Mutations of an antibody Fv directed at BolA

The surface that the antibody covers on the gammaproteobacterial cell division protein BolA runs from a group of β-strands to the C-terminal helix and the end of the chain. It mixes exposed backbone with aromatic and charged side chains. All structures and effects described here come from computation, not from experiment.

Target sequence: MNAAEIQNLLSSAIADAAHIAVEGDGGKFNVTIVHPAFETLRPVAKQQMVYGPLQPHIASGAIHAVSMRTLTPEEWRKMKLFG

Starting Fv: VH: QVQLVQSGAEVKKPGSSVKVSCKASGGSISFNPTSWVRQAPGQGLEWMGWINPFFDSINYAQKFQGRVIITADESSNTAYMELNSLKSEDTAVYYCAKSEKPDYSDGDSDFPYGSNIWGQGTMVTVSS VL: DIVLTQTPLSLPVSLGDQASISCRSSQSLLHEEGLTFLHWYLQKPGQSPKLLIYKVSNRFSGVPDRFSGSGSGTDFTLKISRVEAEDLGVYFCSQLSLPRRITFGAGTKLELK

Predicted complex (target, then binder):
């Protein structure tokens, strides 16, 4: 799979995300998800929201590794300002 | 955990240029900004600039504006700092540094924004 | 650019002493929502700097609780309640301001009397 396909998969599977960014190739991908629900979700639930849609492709080997970060809209705003 | 490994020491003549590399492992160079910081012998730390590849943004310290070029190559997971028109006062150890979250934690909303990962440093000596 | 002034520049101590290092900025470091990106680093001889305290008062992972940071606005302090041999070295304060600019204080050398 490529980054654009993962982007489309996550966009379709995750409603109300403020932003989704996927980077990478060669089966290794960096995923950034901005979602208001991350303000209240526990860490495991944040992981499951992102990894859930990807699991079949990880199991098949189409995705070898995923690094993710989960941001609230406020964290995203601060990150854009302060880096 | 992310590690940063820099290129080896260099000896340069005044007026020349140097390009120092900073290769990341254990994480993507693209996720968080990479800063360049130098330290002349016996002196303090001096921030030169940073690059954030995720936002395609670069900032330079005013002192180095026009002489420094900071780049990142995502395919090699490497950041670079090039300093032009070298002078003897540019003799220093050059560091790359990154801010990274510690291990996955509930405090992910509180990025430290301080540099917690540093390269080993690259000595650049400018002498005639 | 924001100037950070550290005092003292040299701090001779005996082991077990309390140490206090000041960092004063040329302008307020208070951002919206109470954010202040004032950090403290320790550099031991021959080593890269290491992050000790971030955002004024937060101890970084693995930093002993004898280190504490405090302050607001323009005046900031690092305290070591009981100095140990491993604490010797040069302490730097640092700030992040908008637009993205990072500056360092000149450093405070913590050394044995």
């Amino acid at each position: 799979m490529n980054a654009a396909e993962i982007q489309n998969l996550l966009s379709s599977a995750i409603a109300d995300a403020a932003h989704i960014a996927v980077e990478g190739d060669g089966g290794k991908f960096n995923v950034t998800i901005v979602h208001p629900a991350f303000e209240t979700l526990r860490p495991v639930a944040k992981q499951q929201m992102v990894y859930g849609p990807l699991q079949p492709h990880i199991a098949s080997g189409a995705i070898h590794a995923v690094s993710m970060r989960t941001l609230t809209p406020e964290e995203w705003r601060k990150m854009k300002l302060f880096g | 955990q992310v590690q940063l490994v820099q290129s080896g020491a260099e000896v340069k003549k005044p007026g020349s240029s140097v390009k120092v590399s900073c290769k990341a492992s254990g994480g993507s160079i693209s996720f968080n900004p990479t800063s360049w910081v130098r330290q002349a012998p016996g002196q303090g730390l001096e921030w030169m600039g940073w690059i954030n590849p995720f936002f395609d943004s670069i900032n330079y310290a005013q002192k180095f504006q026009g002489r420094v070029i900071i780049t990142a190559d995502e395919s090699s997971n490497t950041a670079y700092m090039e300093l032009n028109s070298l002078k003897s006062e540019d003799t220093a150890v050059y560091y790359c540094a990154k801010s990274e979250k510690p291990d996955y934690s509930d405090g992910d909303s509180d990025f430290p924004y301080g540099s917690n990962i540093w390269g080993q440093g690259t000595m650049v000596t400018v002498s005639s | 650019d924001i100037v950070l002034t550290q005092t003292p520049l040299s701090l001779p101590v005996s082991l077990g002493d309390q140490a206090s290092i000041s960092c004063r900025s040329s302008q307020s470091l208070l951002h919206e929502e109470g954010l202040t990106f004032l950090h403290w680093y320790l550099q031991k001889p021959g080593q890269s700097p290491k992050l000790l305290i971030y955002k004024v008062s937060n101890r970084f992972s693995g930093v002993p609780d004898r280190f504490s940071g405090s302050g607001s606005g323009t005046d900031f302090t690092l305290k070591i309640s009981r100095v140990e041999a491993e604490d010797l070295g040069v302490y730097f304060c640092s700030q992040l301001s908008l637009p993205r600019r990072i500056t360092f204080g000149a450093g405070t050398k913590l050394e044995l009397k």

Numbering is sequential along each chain rather than by an antibody convention. Antibody residues are marked heavy-chain or light-chain, and unmarked residues belong to BolA. Each mutant is made from, and compared with, the best design so far, called the reference, which is initially the starting Fv.

1. In the heavy-chain S109A mutant, predicted recognition of BolA is about equal to that of the reference. This CDR-H3 position only grazes Glu75, whether as serine or alanine, so the hydroxyl appears to contribute little. The serine stays.

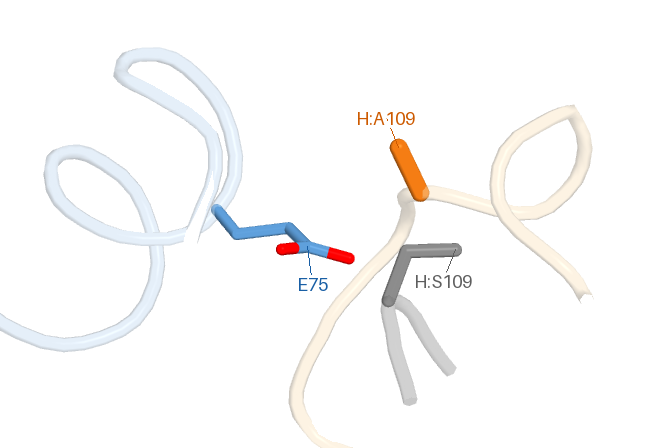
Heavy-chain S109A beside Glu75, with the old side chain in gray, the new one in orange and target residues in blue. In every panel, a dashed line is a polar contact in that particular model; some don't hold up in repeat predictions, and the text doesn't count them.

2. As a result of heavy-chain F31W + light-chain R100W, much predicted affinity is lost. In the reference, heavy-chain Phe31 (CDR-H1) lies against Asn30, Val31, Ser67 and Arg69, while light-chain Arg100 (CDR-L3) touches Phe82 and Gly83 and hydrogen-bonds to the Phe82 backbone. The mutant yields no reliable pose, and this pair alone cannot show which tryptophan is responsible.

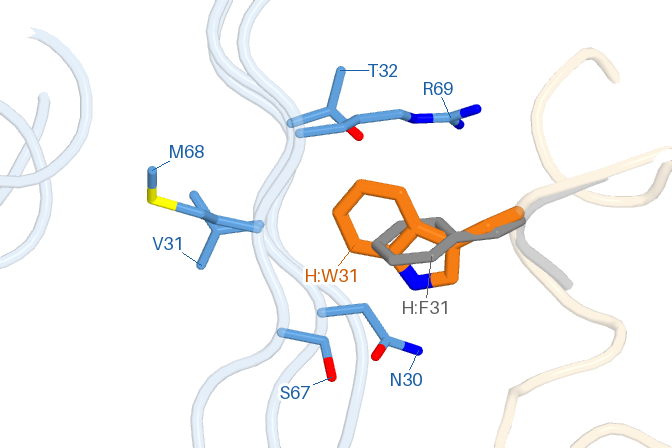
Heavy-chain F31W, overlaid on the earlier pose, with Asn30, Val31, Ser67 and Arg69.

3. If the Fv is given heavy-chain F55K, it is predicted to bind far worse. The CDR-H2 phenylalanine rests on Trp76, Met79 and Lys80 of the C-terminal helix. Lysine cannot be placed with confidence, but it presumably sacrifices that nonpolar packing and brings a like charge toward Lys80.

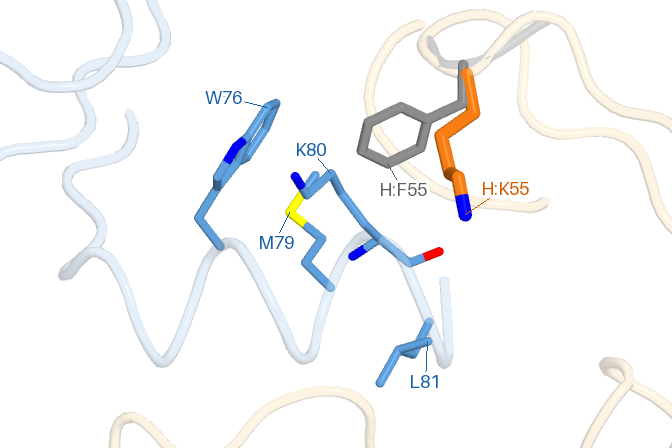
Heavy-chain F55K, overlaid on the earlier pose, with Trp76, Met79 and Lys80.

4. In the heavy-chain F31N mutant, predicted recognition is poorer than in the reference. The phenylalanine covers part of the strands and hydrogen-bonds to Arg69 through its backbone. No dependable pose emerges for asparagine, which, being both short and polar, may replace too little of that packing.

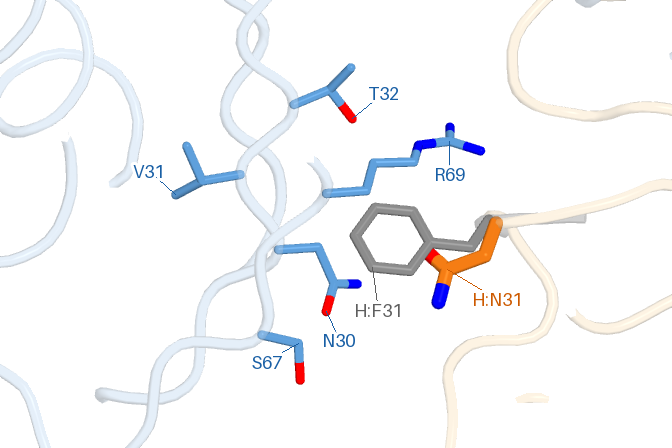
Heavy-chain F31N, overlaid on the earlier pose, with Asn30, Val31, Ser67 and Arg69.

5. With heavy-chain F55L, affinity is predicted to fall. Leucine preserves the hydrophobic character facing Trp76, Met79 and Lys80, and is less damaging than lysine, yet the pose is again uncertain. Hydrophobicity alone seems insufficient here.

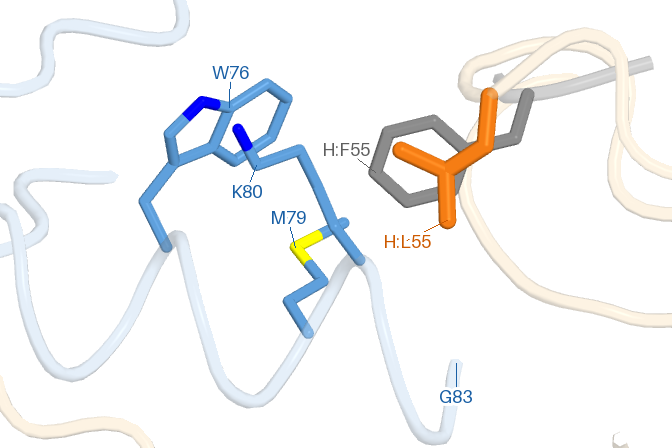
Heavy-chain F55L with Trp76, Met79, Lys80 and Gly83.

6. Given heavy-chain P33I + light-chain H31N, the Fv is expected to bind worse. The CDR-H1 proline sits against Gly83 and the CDR-L1 histidine against Phe82, so both mutations remove a ring beside the end of the target chain. Their effects cannot be separated, and the mutant has no trustworthy pose.

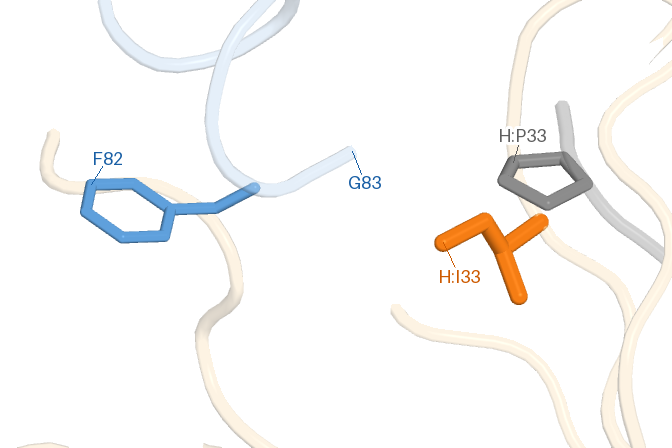
Heavy-chain P33I with Phe82 and Gly83.

7. In the heavy-chain F55I mutant, modelled recognition is poorer, and the binding geometry is unresolved. Like leucine, isoleucine offers an aliphatic branch in place of a flat ring. Together, the substitutions at this position suggest that the patch around Trp76 prefers a broad aromatic face.

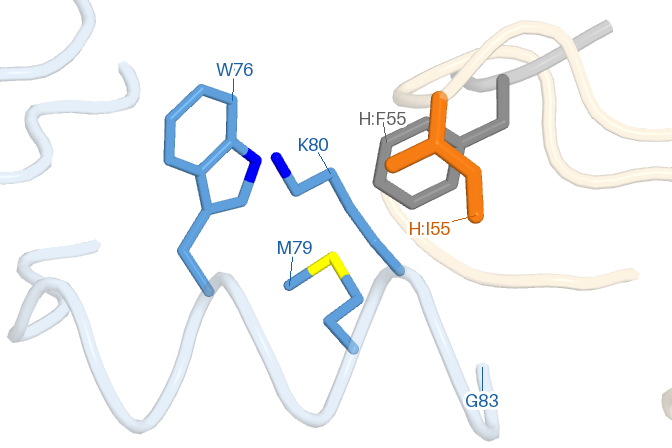
Heavy-chain F55I with Trp76, Met79, Lys80 and Gly83.

8. As a result of heavy-chain W50R, predicted affinity is gained. The CDR-H2 tryptophan hardly reaches Gly83, whereas arginine hydrogen-bonds to its backbone. Gly83 ends the modelled chain, and its exposed oxygens plausibly suit a long, positive donor. Heavy-chain Asn52 now touches Gly83, heavy-chain Asn32 bonds to Arg69 and the heavy-chain Gly107 backbone bonds to Lys46, although light-chain Arg100 loses its bond to Phe82. This mutant becomes the reference.

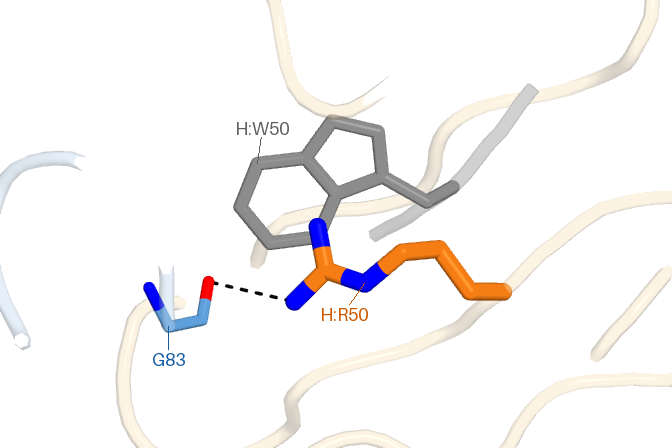
Heavy-chain W50R with Gly83.

9. If the reference is given heavy-chain Y113L, it is predicted to bind worse. The CDR-H3 tyrosine packs against Lys78 and Phe82, while the shorter leucine makes no lasting contact and probably cannot span the gap. A hydrogen bond from heavy-chain Asn52 to the Gly83 backbone also disappears.

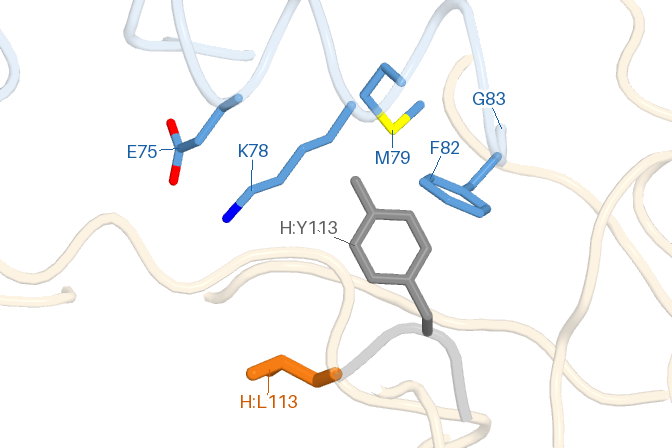
Heavy-chain Y113L with Lys78, Phe82 and neighbouring residues.

10. In the heavy-chain F54L + Y113W mutant, predicted recognition is far poorer. Heavy-chain Phe54 (CDR-H2) joins Ala21 and Thr32 on the strands to Trp76 on the helix, and heavy-chain Tyr113 meets Lys78 and Phe82. Losing the first ring, enlarging the second, or both could be at fault; no credible pose is available to decide.

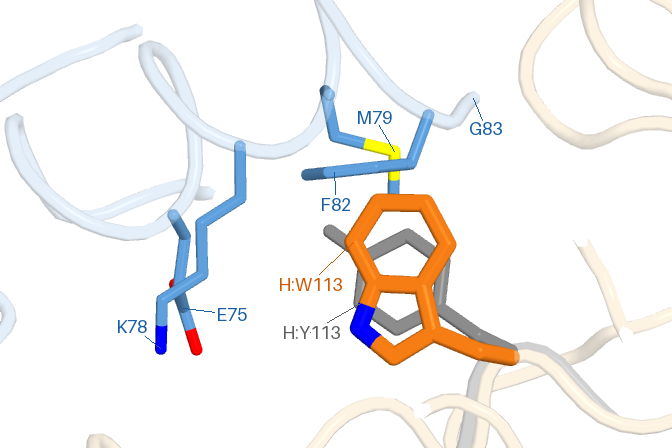
Heavy-chain Y113W, overlaid on the earlier pose, with Lys78, Met79 and Phe82.

11. With heavy-chain F31R, predicted affinity is neither gained nor lost. Arginine keeps the Asn30 contact and the backbone bond to Arg69, and trades the remaining packing for hydrogen bonds to Thr32, Ser67 and the Val31 backbone. These gains may be offset by the like charge of Arg69 and by losses elsewhere, including the bond from heavy-chain Arg50 to Gly83. The mutation is not kept.

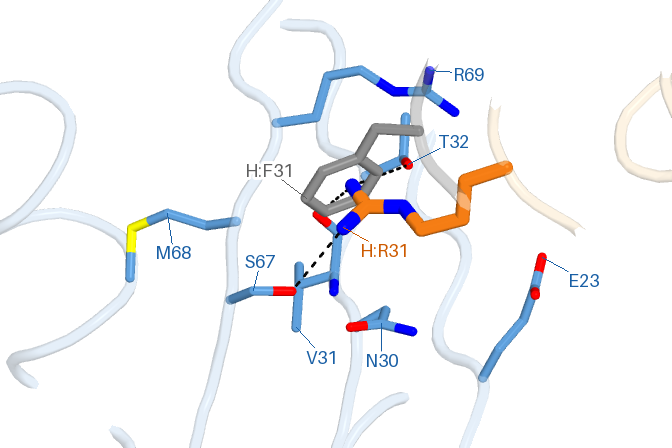
Heavy-chain F31R with Asn30, Val31, Thr32, Ser67 and Arg69.

12. Given heavy-chain G107L, the Fv is expected to bind worse. The glycine backbone hydrogen-bonds to Lys46, whereas leucine loses that bond and merely brushes Glu75. Heavy-chain Phe31 also withdraws from Val31, Ser67 and Met68. CDR-H3 may need the flexibility of glycine to approach the target here.

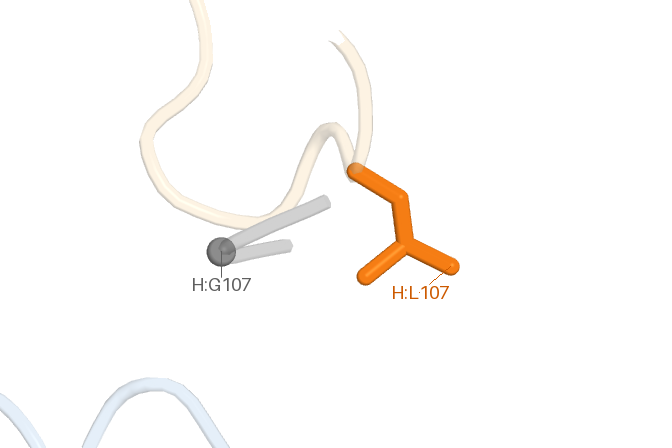
Heavy-chain G107L, with the old binder overlaid on the new pose and no target residue near enough to draw.

13. In the heavy-chain F31W + N32D mutant, predicted recognition roughly matches the reference, which stands. Tryptophan retains most of the phenylalanine's packing and the backbone bond to Arg69. Aspartate, despite its complementary charge, scarcely contacts Arg69, to which the asparagine is hydrogen-bonded. The result could conceal opposing effects.

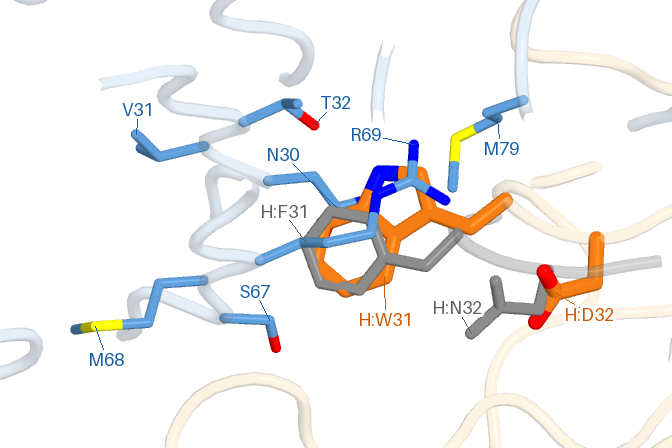
Heavy-chain F31W + N32D with Asn30, Ser67, Met68 and Arg69.

14. As a result of heavy-chain F31V + light-chain H31R, predicted affinity is essentially unchanged. Valine keeps only the Asn30 contact and the backbone bond to Arg69, and arginine makes marginal contact with Phe82 where the histidine packs against it. The contacts do not explain why these losses are tolerated. Neither mutation is carried forward.

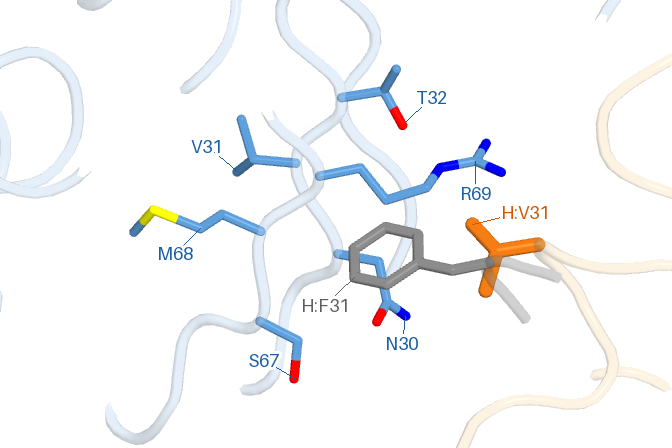
Heavy-chain F31V with Asn30, Val31, Ser67 and Arg69.

15. If the Fv is given heavy-chain F31W alone, it is predicted to bind better. The indole lies against Asn30, Ser67, Met68 and Arg69 and adds a hydrogen bond to Thr32, apparently suiting a surface that offers both packing and polar partners. Elsewhere, light-chain Glu32 gains a salt bridge with Arg77 and heavy-chain Glu74 moves away from the like-charged Glu23, while heavy-chain Lys101 loses its bridge to Glu75. The result implies that N32D cancels this benefit in mutant 13. It also casts suspicion on light-chain R100W in mutant 2, though that background differs. This mutant is the new reference.

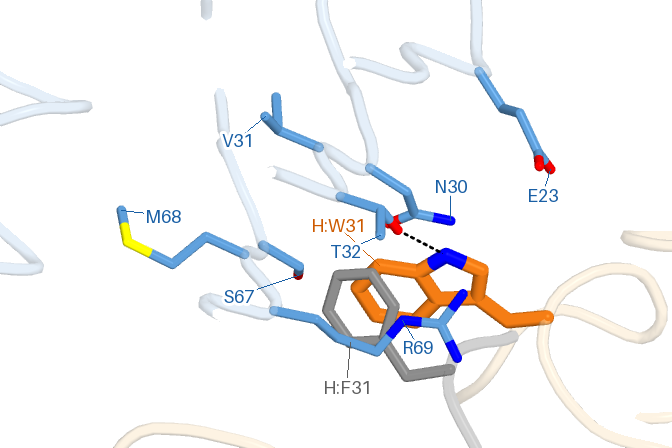
Heavy-chain F31W with Glu23, Asn30, Thr32, Ser67, Met68 and Arg69.

16. In the heavy-chain K101L + S109Y mutant, predicted recognition is improved. Neither CDR-H3 side chain makes much contact: leucine just reaches Arg69 where lysine has no stable contact, and tyrosine gives up the serine's contact with Glu75. The benefit is probably indirect and cannot be assigned to either mutation. Heavy-chain Asp103 pairs backbone to backbone with Met68, and heavy-chain Arg50 and Ser57 gain bonds to the backbones of Phe82 and Gly83, respectively, although heavy-chain Trp31 lets go of Thr32, Ser67 and Met68. Both mutations enter the reference.

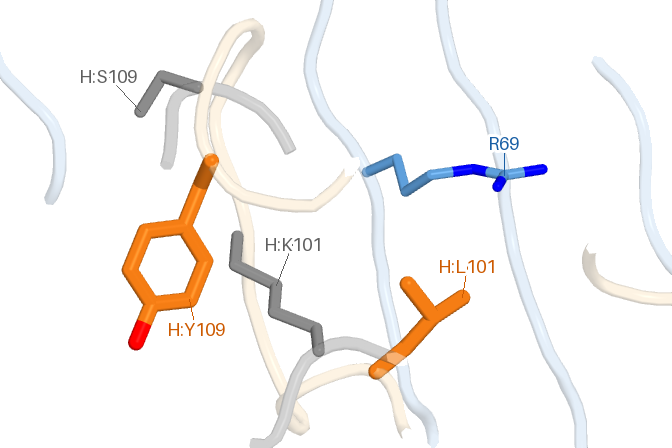
Heavy-chain K101L + S109Y near Arg69, with the old binder overlaid on the new pose.

17. As a result of heavy-chain N32D, predicted affinity is lost. Aspartate forms a salt bridge with Arg69, which the asparagine no longer steadily contacts. However, the backbone pairing with Met68 disappears, as do the bond from heavy-chain Ser57 to Gly83 and the packing of heavy-chain Tyr104 on Gln47. As in mutant 13, the charge seems to cost more in surrounding contacts than it returns.

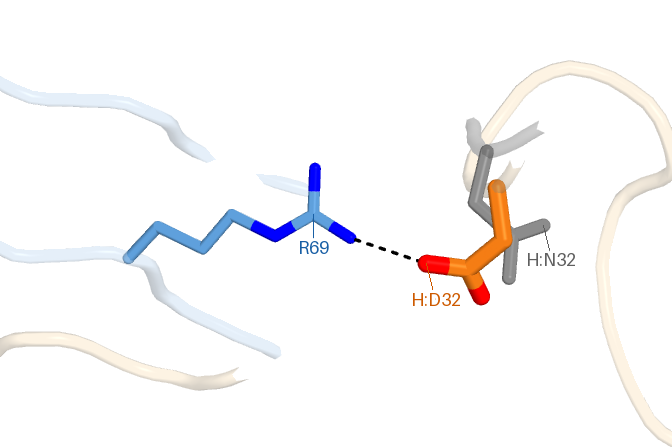
Heavy-chain N32D with Arg69.

The best design overall is mutant 16, carrying heavy-chain F31W + W50R + K101L + S109Y. It is predicted to bind far better than the starting Fv, with moderate confidence in the modelled interface.

Final Fv: VH: QVQLVQSGAEVKKPGSSVKVSCKASGGSISWNPTSWVRQAPGQGLEWMGRINPFFDSINYAQKFQGRVIITADESSNTAYMELNSLKSEDTAVYYCAKSELPDYSDGDYDFPYGSNIWGQGTMVTVSS VL: DIVLTQTPLSLPVSLGDQASISCRSSQSLLHEEGLTFLHWYLQKPGQSPKLLIYKVSNRFSGVPDRFSGSGSGTDFTLKISRVEAEDLGVYFCSQLSLPRRITFGAGTKLELK

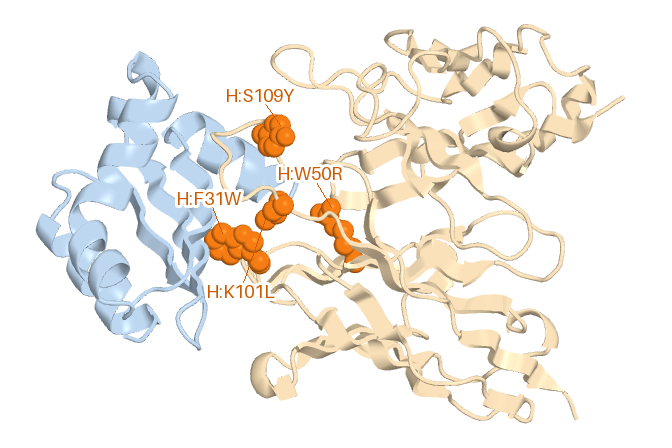
The final complex, with BolA in pale blue, the Fv in pale orange and the side chains that differ from the start as orange spheres.

The predictions favor a binder that encloses the C-terminus of BolA. Phe82 is surrounded by rings and leucines (heavy-chain Phe111 and light-chain His31, Phe37, Leu96 and Leu98), while the backbone from Lys80 to Gly83 takes hydrogen bonds from heavy-chain Arg50, Asn52 and Ser57 and light-chain Arg100. The patch around Trp76 favors phenylalanine at heavy-chain position 55, with heavy-chain Phe54 alongside. On the strands, heavy-chain position 31 tolerates several side chains but does best with tryptophan, and CDR-H3 pairs with the backbone of Met68 and Thr70. Acidic antibody residues meet Lys46, Arg77 and Lys78.

In the heavy chain, the predictions argue against lysine or aliphatic residues at position 55, asparagine at 31, leucine at 107 or 113, and aspartate at 32, where even a new salt bridge does not appear to repay the contacts it displaces.